A tyrosine on a loop of the target, a halobacterial PemK-like, MazF-like toxin of a type II toxin-antitoxin system, is the landmark of this site. The starting binder, a nanobody, gathers several side chains around it.

Target: MTRGQLPNRIRRGDVVWVEDPFGFDASDGTDDPDDHPYVIISTDAHPFHGTEYLAMLITTTERDEAIGVQDTDWEYGSLSKPSYISPWTVVTVKDSALFGYQGQLEPIVVDTAVEQLPPYVGL

Starting nanobody: DVQLVESGGGVVQPGGSLRLSCVASGYTFGIQVMGWYRQAPGKEREKVAHIIPGDPTDYADSAKGRFTISRDESKNTVYLQMNSLRPEDTAAYYCRAIDLDIDEDYWGQGTLVTVSS

The predicted pose of the binder on its target:
């Protein structure tokens, strides 16, 4: 796919759509995973920045543990449905699997989500 | 160095239309987000619309259905077509451009839109 549908550089706070050509659904006979956007949480300190990023899942499912995304939480961009960041769902996404861009969240929103993660991993 | 020059503002009656233009000049290769903001007297500057990579557009609720943002990359120009104008649309309208390669924001000096009741 051409790069023209994405920022030239992927940055912390970017909200992206991710293609999953290697998902377990294809290998185990189930349907492909639901399409969801992801917020990039890693910085250029990531050892493979530019090729890989850490991201948190965004869904439409409201949960007490999730971080609601308000219209005012965007530097620019939006999502059309009520959206929630799932801090317990952290994945590595490959740059080559990105296919869509929704904008960028404000740093404070990303910080709030990332701050929820340490207790989930024993800190 | 990037400069943004807005044009197309003016005085219109309610229900009228205006088309704003914003021309970007200078080193524009990293400019991947362009948009419009407005500021009415005594109020904070507010988003009107953005155009972002992959051609999604982002509109404030107050603009949806009445305003359309578009871009002509060959002219380094972003437009805001404003239809069904209301007195509350009266404001200075500012063009914003963001160079995503270096995280730099650029703003124009603004163009005044007045919708007389």
């Amino acid at each position: 796919m051409t790069r023209g549908q994405l920022p030239n550089r992927i940055r912390r706070g970017d909200v992206v759509w991710v293609e999953d050509p290697f998902g377990f659904d294809a290998s185990d006979g189930t349907d492909d995973p639901d399409d969801h956007p992801y917020v990039i949480i890693s910085t250029d300190a990531h050892p493979f920045h530019g090729t890989e990023y850490l991201a948190m899942l965004i869904t439409t499912t409201e949960r007490d543990e999730a971080i609601g995304v308000q219209d005012t939480d965007w530097e620019y961009g939006s999502l059309s449905k009520p959206s929630y960041i799932s801090p317990w769902t952290v994945v590595t996404v490959k740059d080559s699997a990105l296919f869509g861009y929704q904008g960028q969240l404000e740093p404070i929103v990303v910080d709030t989500a990332v701050e929820q993660l340490p207790p989930y991993v024993g800190l | 160095d990037v400069q943004l020059v807005e044009s197309g503002g003016g005085v219109v009656q309610p229900g009228g239309s205006l088309r704003l233009s914003c021309v970007a000049s200078g080193y524009t290769f990293g400019i991947q987000v362009m948009g419009w903001y407005r500021q009415a007297p005594g109020k904070e500057r507010e988003k009107v619309a953005h155009i972002i990579p992959g051609d999604p557009t982002d509109y404030a609720d107050s603009a949806k259905g009445r305003f359309t943002i578009s871009r002509d990359e060959s002219k380094n120009t972003v437009y805001l077509q404003m239809n069904s104008l209301r007195p509350e649309d009266t404001a200075a309208y500012y063009c914003r451009a963001i160079d995503l390669d270096i995280d730099e924001d650029y703003w124009g000096q603004g163009t005044l839109v007045t919708v007389s009741s």

All structures and effects here are computed, with each edit judged by a prediction model's score for the interface and nothing measured in a lab. Residues are numbered sequentially, without an antibody scheme.

That tyrosine is the target's Y76, met by binder V33, H50, I52 and I98. Binder P53, Q32 and L100 lie along the target's stretch from L6 to N8, while binder D101 and D103 reach its N8, R9 and R11. Each step edits the best binder so far, called the template, and is compared with it.

Problem: What does R96→D in CDR3 do to the starting design?

Solution: R96→D is predicted to diminish binding sharply, so the template stands. R96 only grazes the target's E75, and with aspartate the model cannot place the binder reliably. A negative charge near that glutamate may be repelled, or the arginine may support the binder's own loop.

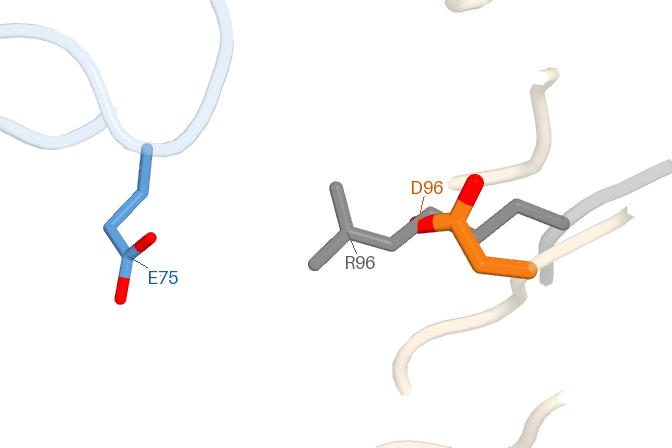
R96→D is shown with target E75, with the old side chain gray, the new one orange and target residues blue. These views use one predicted model apiece and draw its polar contacts as dashes; the text follows the consensus of the predictions, so the two can differ.

Problem: How do P53→F in CDR2 and I98→M in CDR3 fare together?

Solution: The pair is superior by the score and becomes the template. P53 rests on the target's L6, P7 and Y101, whereas F53 lies against Q5 and L6. Flexible, nonpolar M98 keeps isoleucine's contact with target Y76. Binder T57 gains a backbone hydrogen bond to target S78, and binder I52 leaves target Q102. Neither edit can be credited alone.

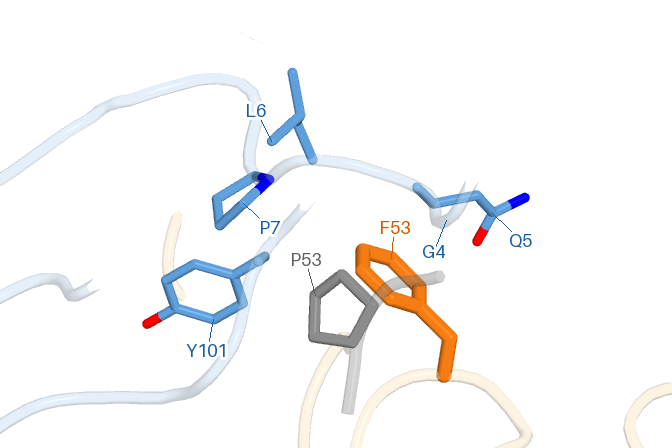
P53→F is shown with target G4, Q5, L6, P7 and Y101.

Problem: What follows from I52→V with L100→D?

Solution: Predicted binding falls steeply, and both edits are dropped. In the template, I52 presses on the target's Y76 and Y101, while L100 lies against its P7 and R11 and hydrogen-bonds through the backbone to R9. The variant has no dependable pose. Shortening one nonpolar side chain and charging the other plausibly weakens this packing.

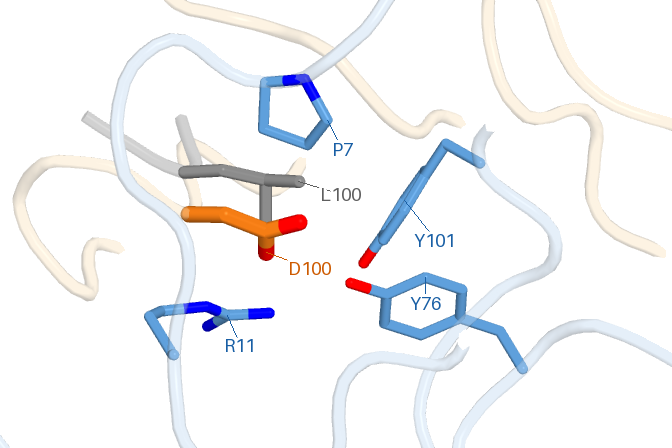
L100→D, laid onto the template's pose, is shown with target P7, R11, Y76 and Y101.

Problem: What happens when Q32→I in CDR1 accompanies F53→P?

Solution: The variant is far inferior by the score and is set aside. Q32 brushes the target's P7 and N8, but I32 finds no lasting partner. The restored proline keeps target Q5 and loses L6. Binder L100 loses its backbone bond to target R9, which new contacts from binder P56 and D101 apparently do not offset.

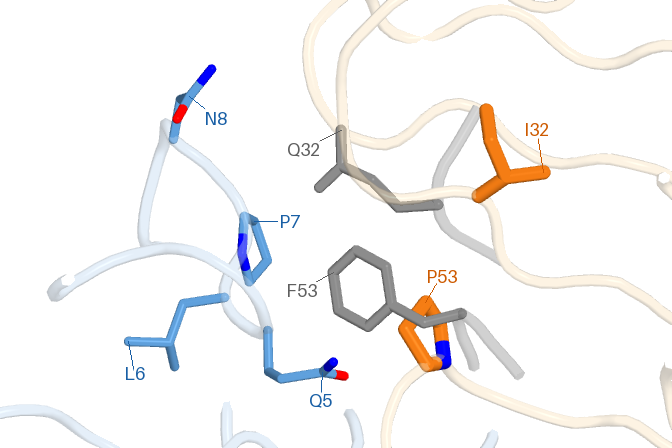
F53→P and Q32→I are shown with target Q5, L6, P7 and N8.

Problem: How does the interface respond to D101→Q in CDR3?

Solution: This edit is predicted to diminish binding, so D101 stays. Both residues touch the target's N8 and bond through the backbone to R9, but glutamine lacks aspartate's hydrogen bond to N8. Binder L100 also loses its bond to R9. A short carboxylate probably suits this arginine-bearing loop better than a longer, neutral amide.

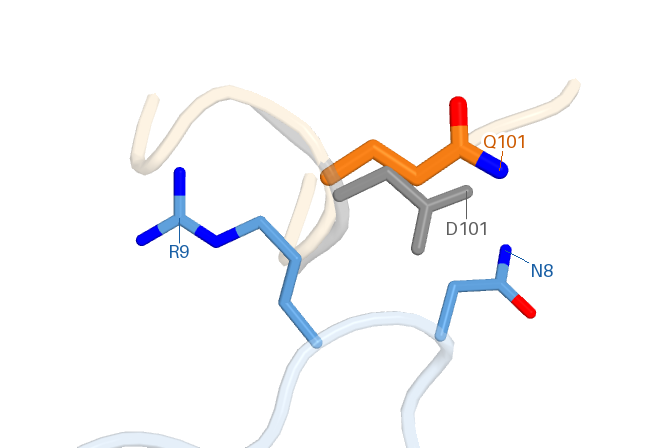
D101→Q is shown with target N8 and R9.

Problem: What is the effect of F53→M with D103→T?

Solution: By the score the pair is much inferior, and the template is kept. F53 had covered the target's Q5 and L6, and D103 had formed salt bridges with its R9 and R11. No reliable pose remains. Neutral threonine cannot replace that charge pairing, although the methionine may contribute to the loss.

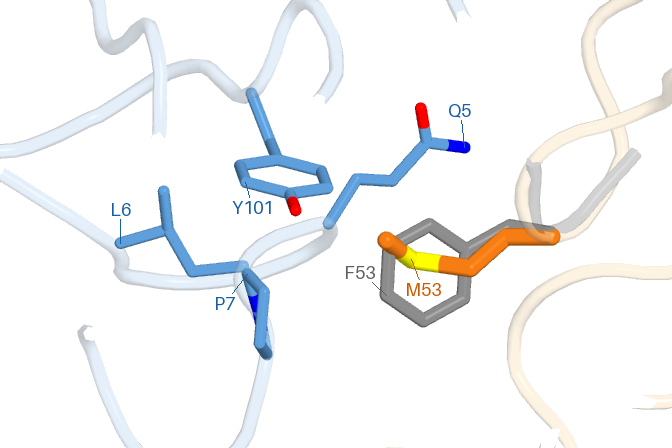
F53→M is shown with target Q5, L6, P7 and Y101.

Problem: What does F53→L do by itself?

Solution: Leucine is inferior by the score, so F53 remains. Where the ring meets the target's Q5 and L6, leucine only skims Q5. Binder P56 reaches target Q102 and binder D101 bonds to the backbone of target N8, but binder L100 loses its bond to R9. The branched side chain seems to fit poorly here.

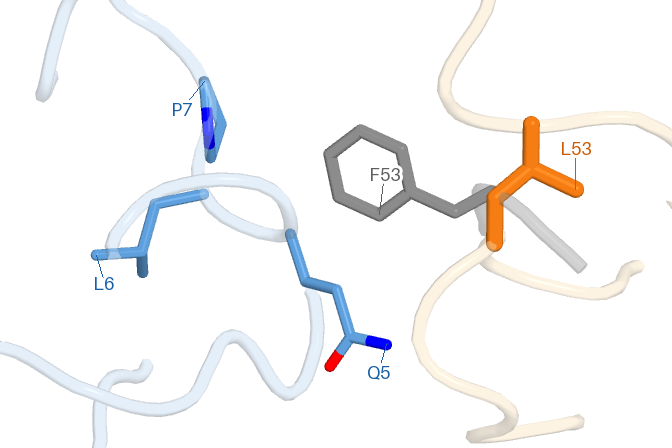
F53→L is shown with target Q5, L6 and P7.

Problem: How does P56→L in CDR2 turn out?

Solution: P56→L is predicted to boost binding and joins the template. Proline has no consistent target contact, while leucine reaches Q102 on a target strand. Binder F53 now meets target Y101 too, though binder T57 loses its bond to S78. The longer nonpolar side chain likely extends the packed surface.

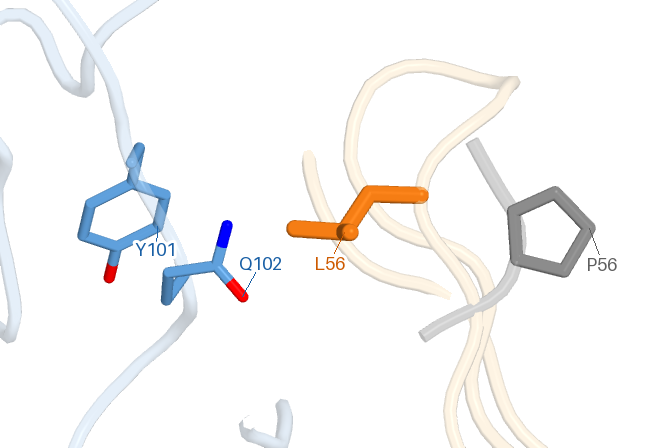
P56→L is shown with target Y101 and Q102.

Problem: What comes of V33→Y in CDR1?

Solution: A large drop in predicted binding rules it out. V33 sits against the target's Y76, and with tyrosine the model finds no convincing arrangement. Several binder side chains already surround Y76, so there is probably no room for another ring.

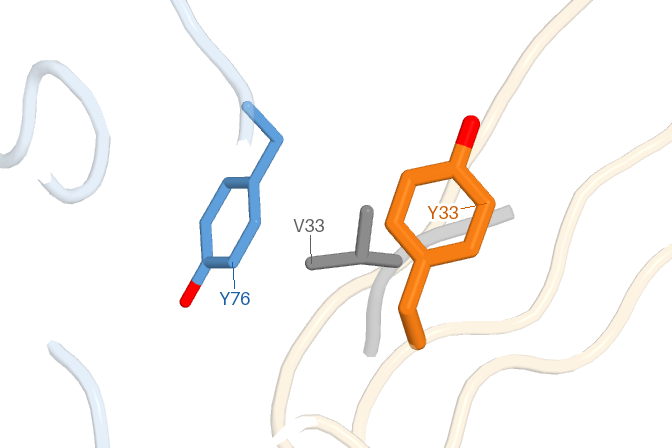
V33→Y is shown with target Y76.

Problem: How does Q32→D combined with D103→L compare?

Solution: The combination is inferior by the score and is not kept. D32 gives up glutamine's light touch on the target's P7 and N8. L103 still lies against target R11, but the salt bridges to R9 and R11 are gone. Leucine can pack along an arginine without balancing its charge, which may explain part of the decline.

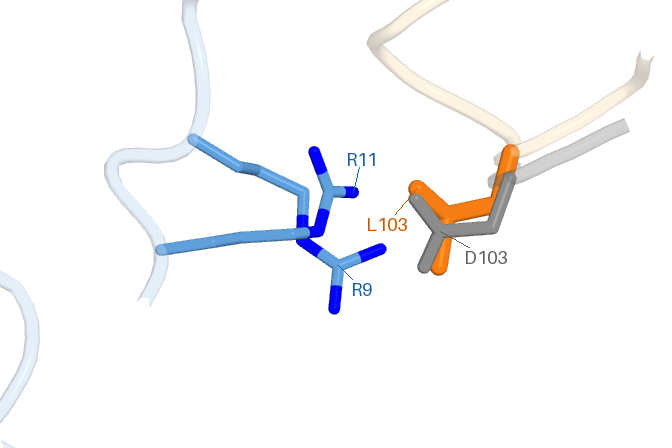
D103→L is shown with target R9 and R11.

Problem: What does I52→Y in CDR2 bring?

Solution: It is predicted to diminish binding greatly, and I52 is retained. Isoleucine fits against the target's Y76 and Y101, whereas tyrosine leaves the pose uncertain. The space beside those rings appears to suit a compact aliphatic side chain.

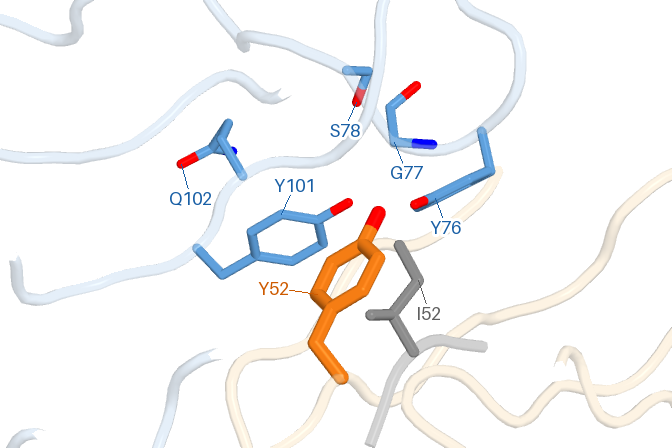
I52→Y is shown with target Y76, G77, S78, Y101 and Q102.

Problem: What changes with L56→F?

Solution: The two are about level by the score, so the template keeps leucine. Phenylalanine preserves the contact with target Q102 and also reaches target M1. The position evidently has room for a ring, but the added contact brings no clear predicted gain.

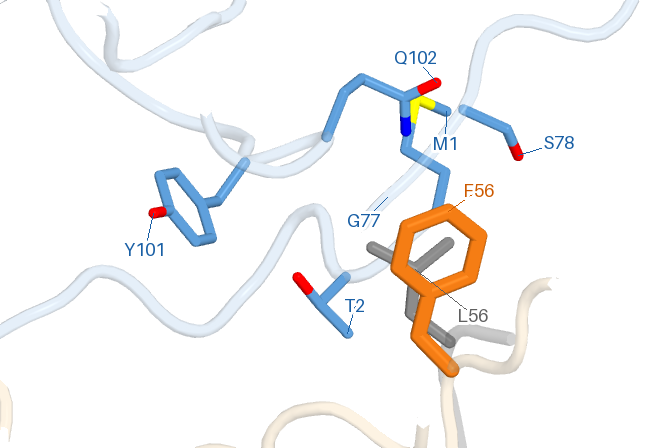
L56→F is shown with target M1, T2, Y101 and Q102.

Problem: Where do Q32→E and R96→A lead?

Solution: They are far inferior by the score, and both are discarded. In this template, Q32 lightly touches the target's P7 and N8, and R96 forms a salt bridge with its E75. The variant cannot be placed with confidence. Removing a positive charge and adding a negative one may be unfavorable, though their effects cannot be separated.

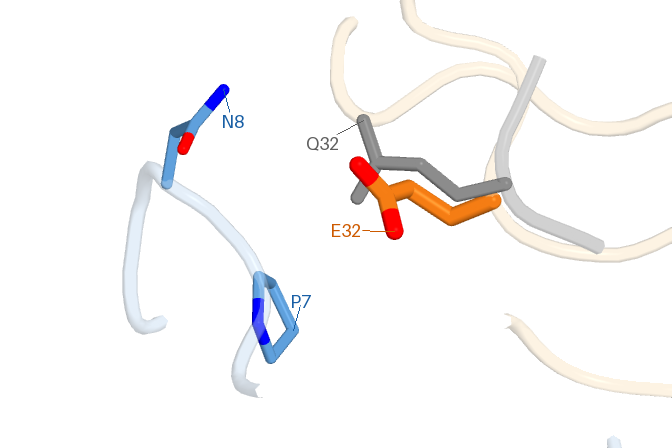
Q32→E, laid onto the template's pose, is shown with target P7 and N8.

Problem: What results from H50→L with D103→E?

Solution: The pair is predicted to diminish binding severely, leaving the template unchanged. H50 had rested on the target's Y76 and D103 had paired with its R9 and R11, but now no trustworthy pose emerges. Glutamate keeps the charge, so the cause may be its extra length, the loss of histidine's flat ring, or both.

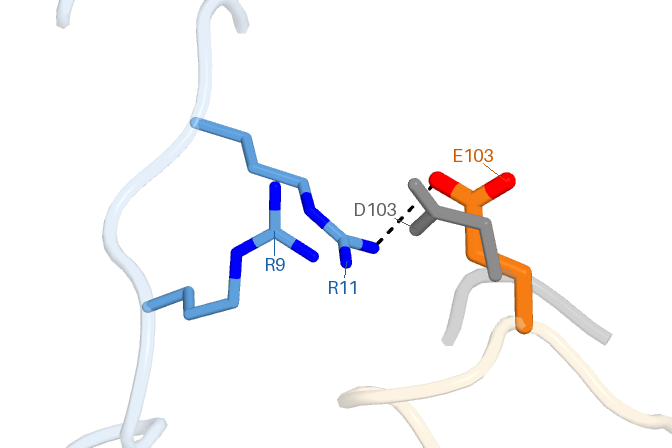
D103→E is shown with target R9 and R11.

Problem: How do F53→A and D99→N perform together?

Solution: They are predicted to boost binding and are carried forward. F53 spreads over the target's Q5, L6, P7 and Y101, while A53 touches Q5 and bonds with it backbone to backbone. Binder Q32 now hydrogen-bonds to the backbone of target Q5 and packs against P7, and binder L56 reaches target T2. The salt bridge from binder R96 to target E75 is lost.

Alanine may let the two main chains approach more closely. Binder position 99 has no stable target contact before or after, but removing its charge could still matter.

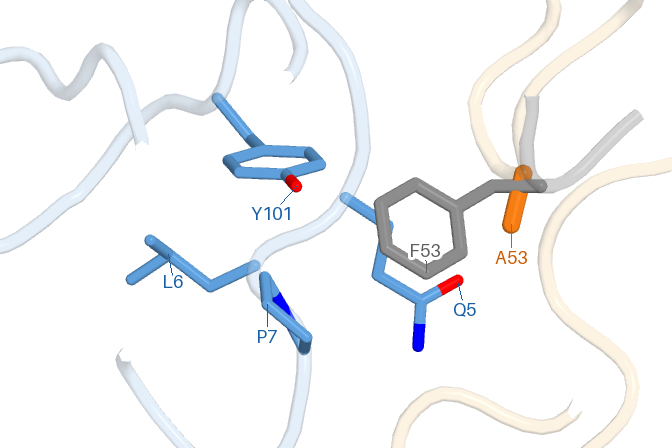
F53→A is shown with target Q5, L6, P7 and Y101.

Problem: What is the outcome of L56→N?

Solution: Asparagine is far inferior by the score, so leucine stays. L56 packs against the target's T2 and Q102, whereas N56 hydrogen-bonds to S78 and the backbone of Q102. Binder L100 and D101 gain contacts, but Q32 and A53 both lose their bonds to target Q5. The new polar bonds seem a poor trade for the lost packing and grip on Q5.

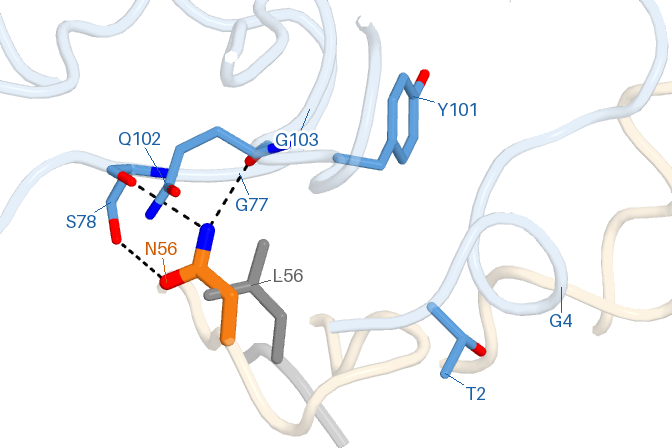
L56→N is shown with target T2, S78 and Q102.

The best design carries P53→A, P56→L, I98→M and D99→N. It is far superior to the start by the score, and its interface is predicted with confidence.

Final nanobody: DVQLVESGGGVVQPGGSLRLSCVASGYTFGIQVMGWYRQAPGKEREKVAHIIAGDLTDYADSAKGRFTISRDESKNTVYLQMNSLRPEDTAAYYCRAMNLDIDEDYWGQGTLVTVSS

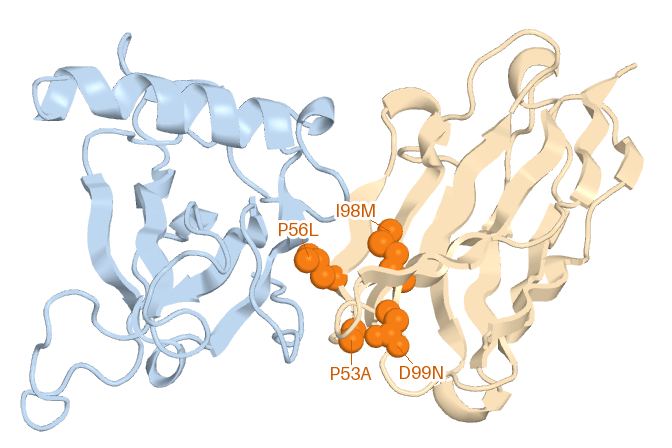
The final complex is shown with the target pale blue, the binder pale orange and the side chains that differ from the start as orange spheres.

The predictions favor a snug enclosure for the target's Y76, built from binder V33, H50, I52, M98 and L100, with D58 and T57 hydrogen-bonding to neighboring target G77 and S78. Along the target's N-terminal stretch, they favor glutamine at 32 and a small residue at 53 that can bond to the backbone of Q5, although alanine appears only together with N99. Binder position 56 prefers a sizeable nonpolar side chain against target Q102.

For the target's N8, R9 and R11, the predictions favor aspartate at binder 101 and probably at 103, which is only ever changed alongside another edit. They argue against tyrosine at 33 or 52, asparagine at 56, glutamine at 101, and aspartate at 96, near the target's E75.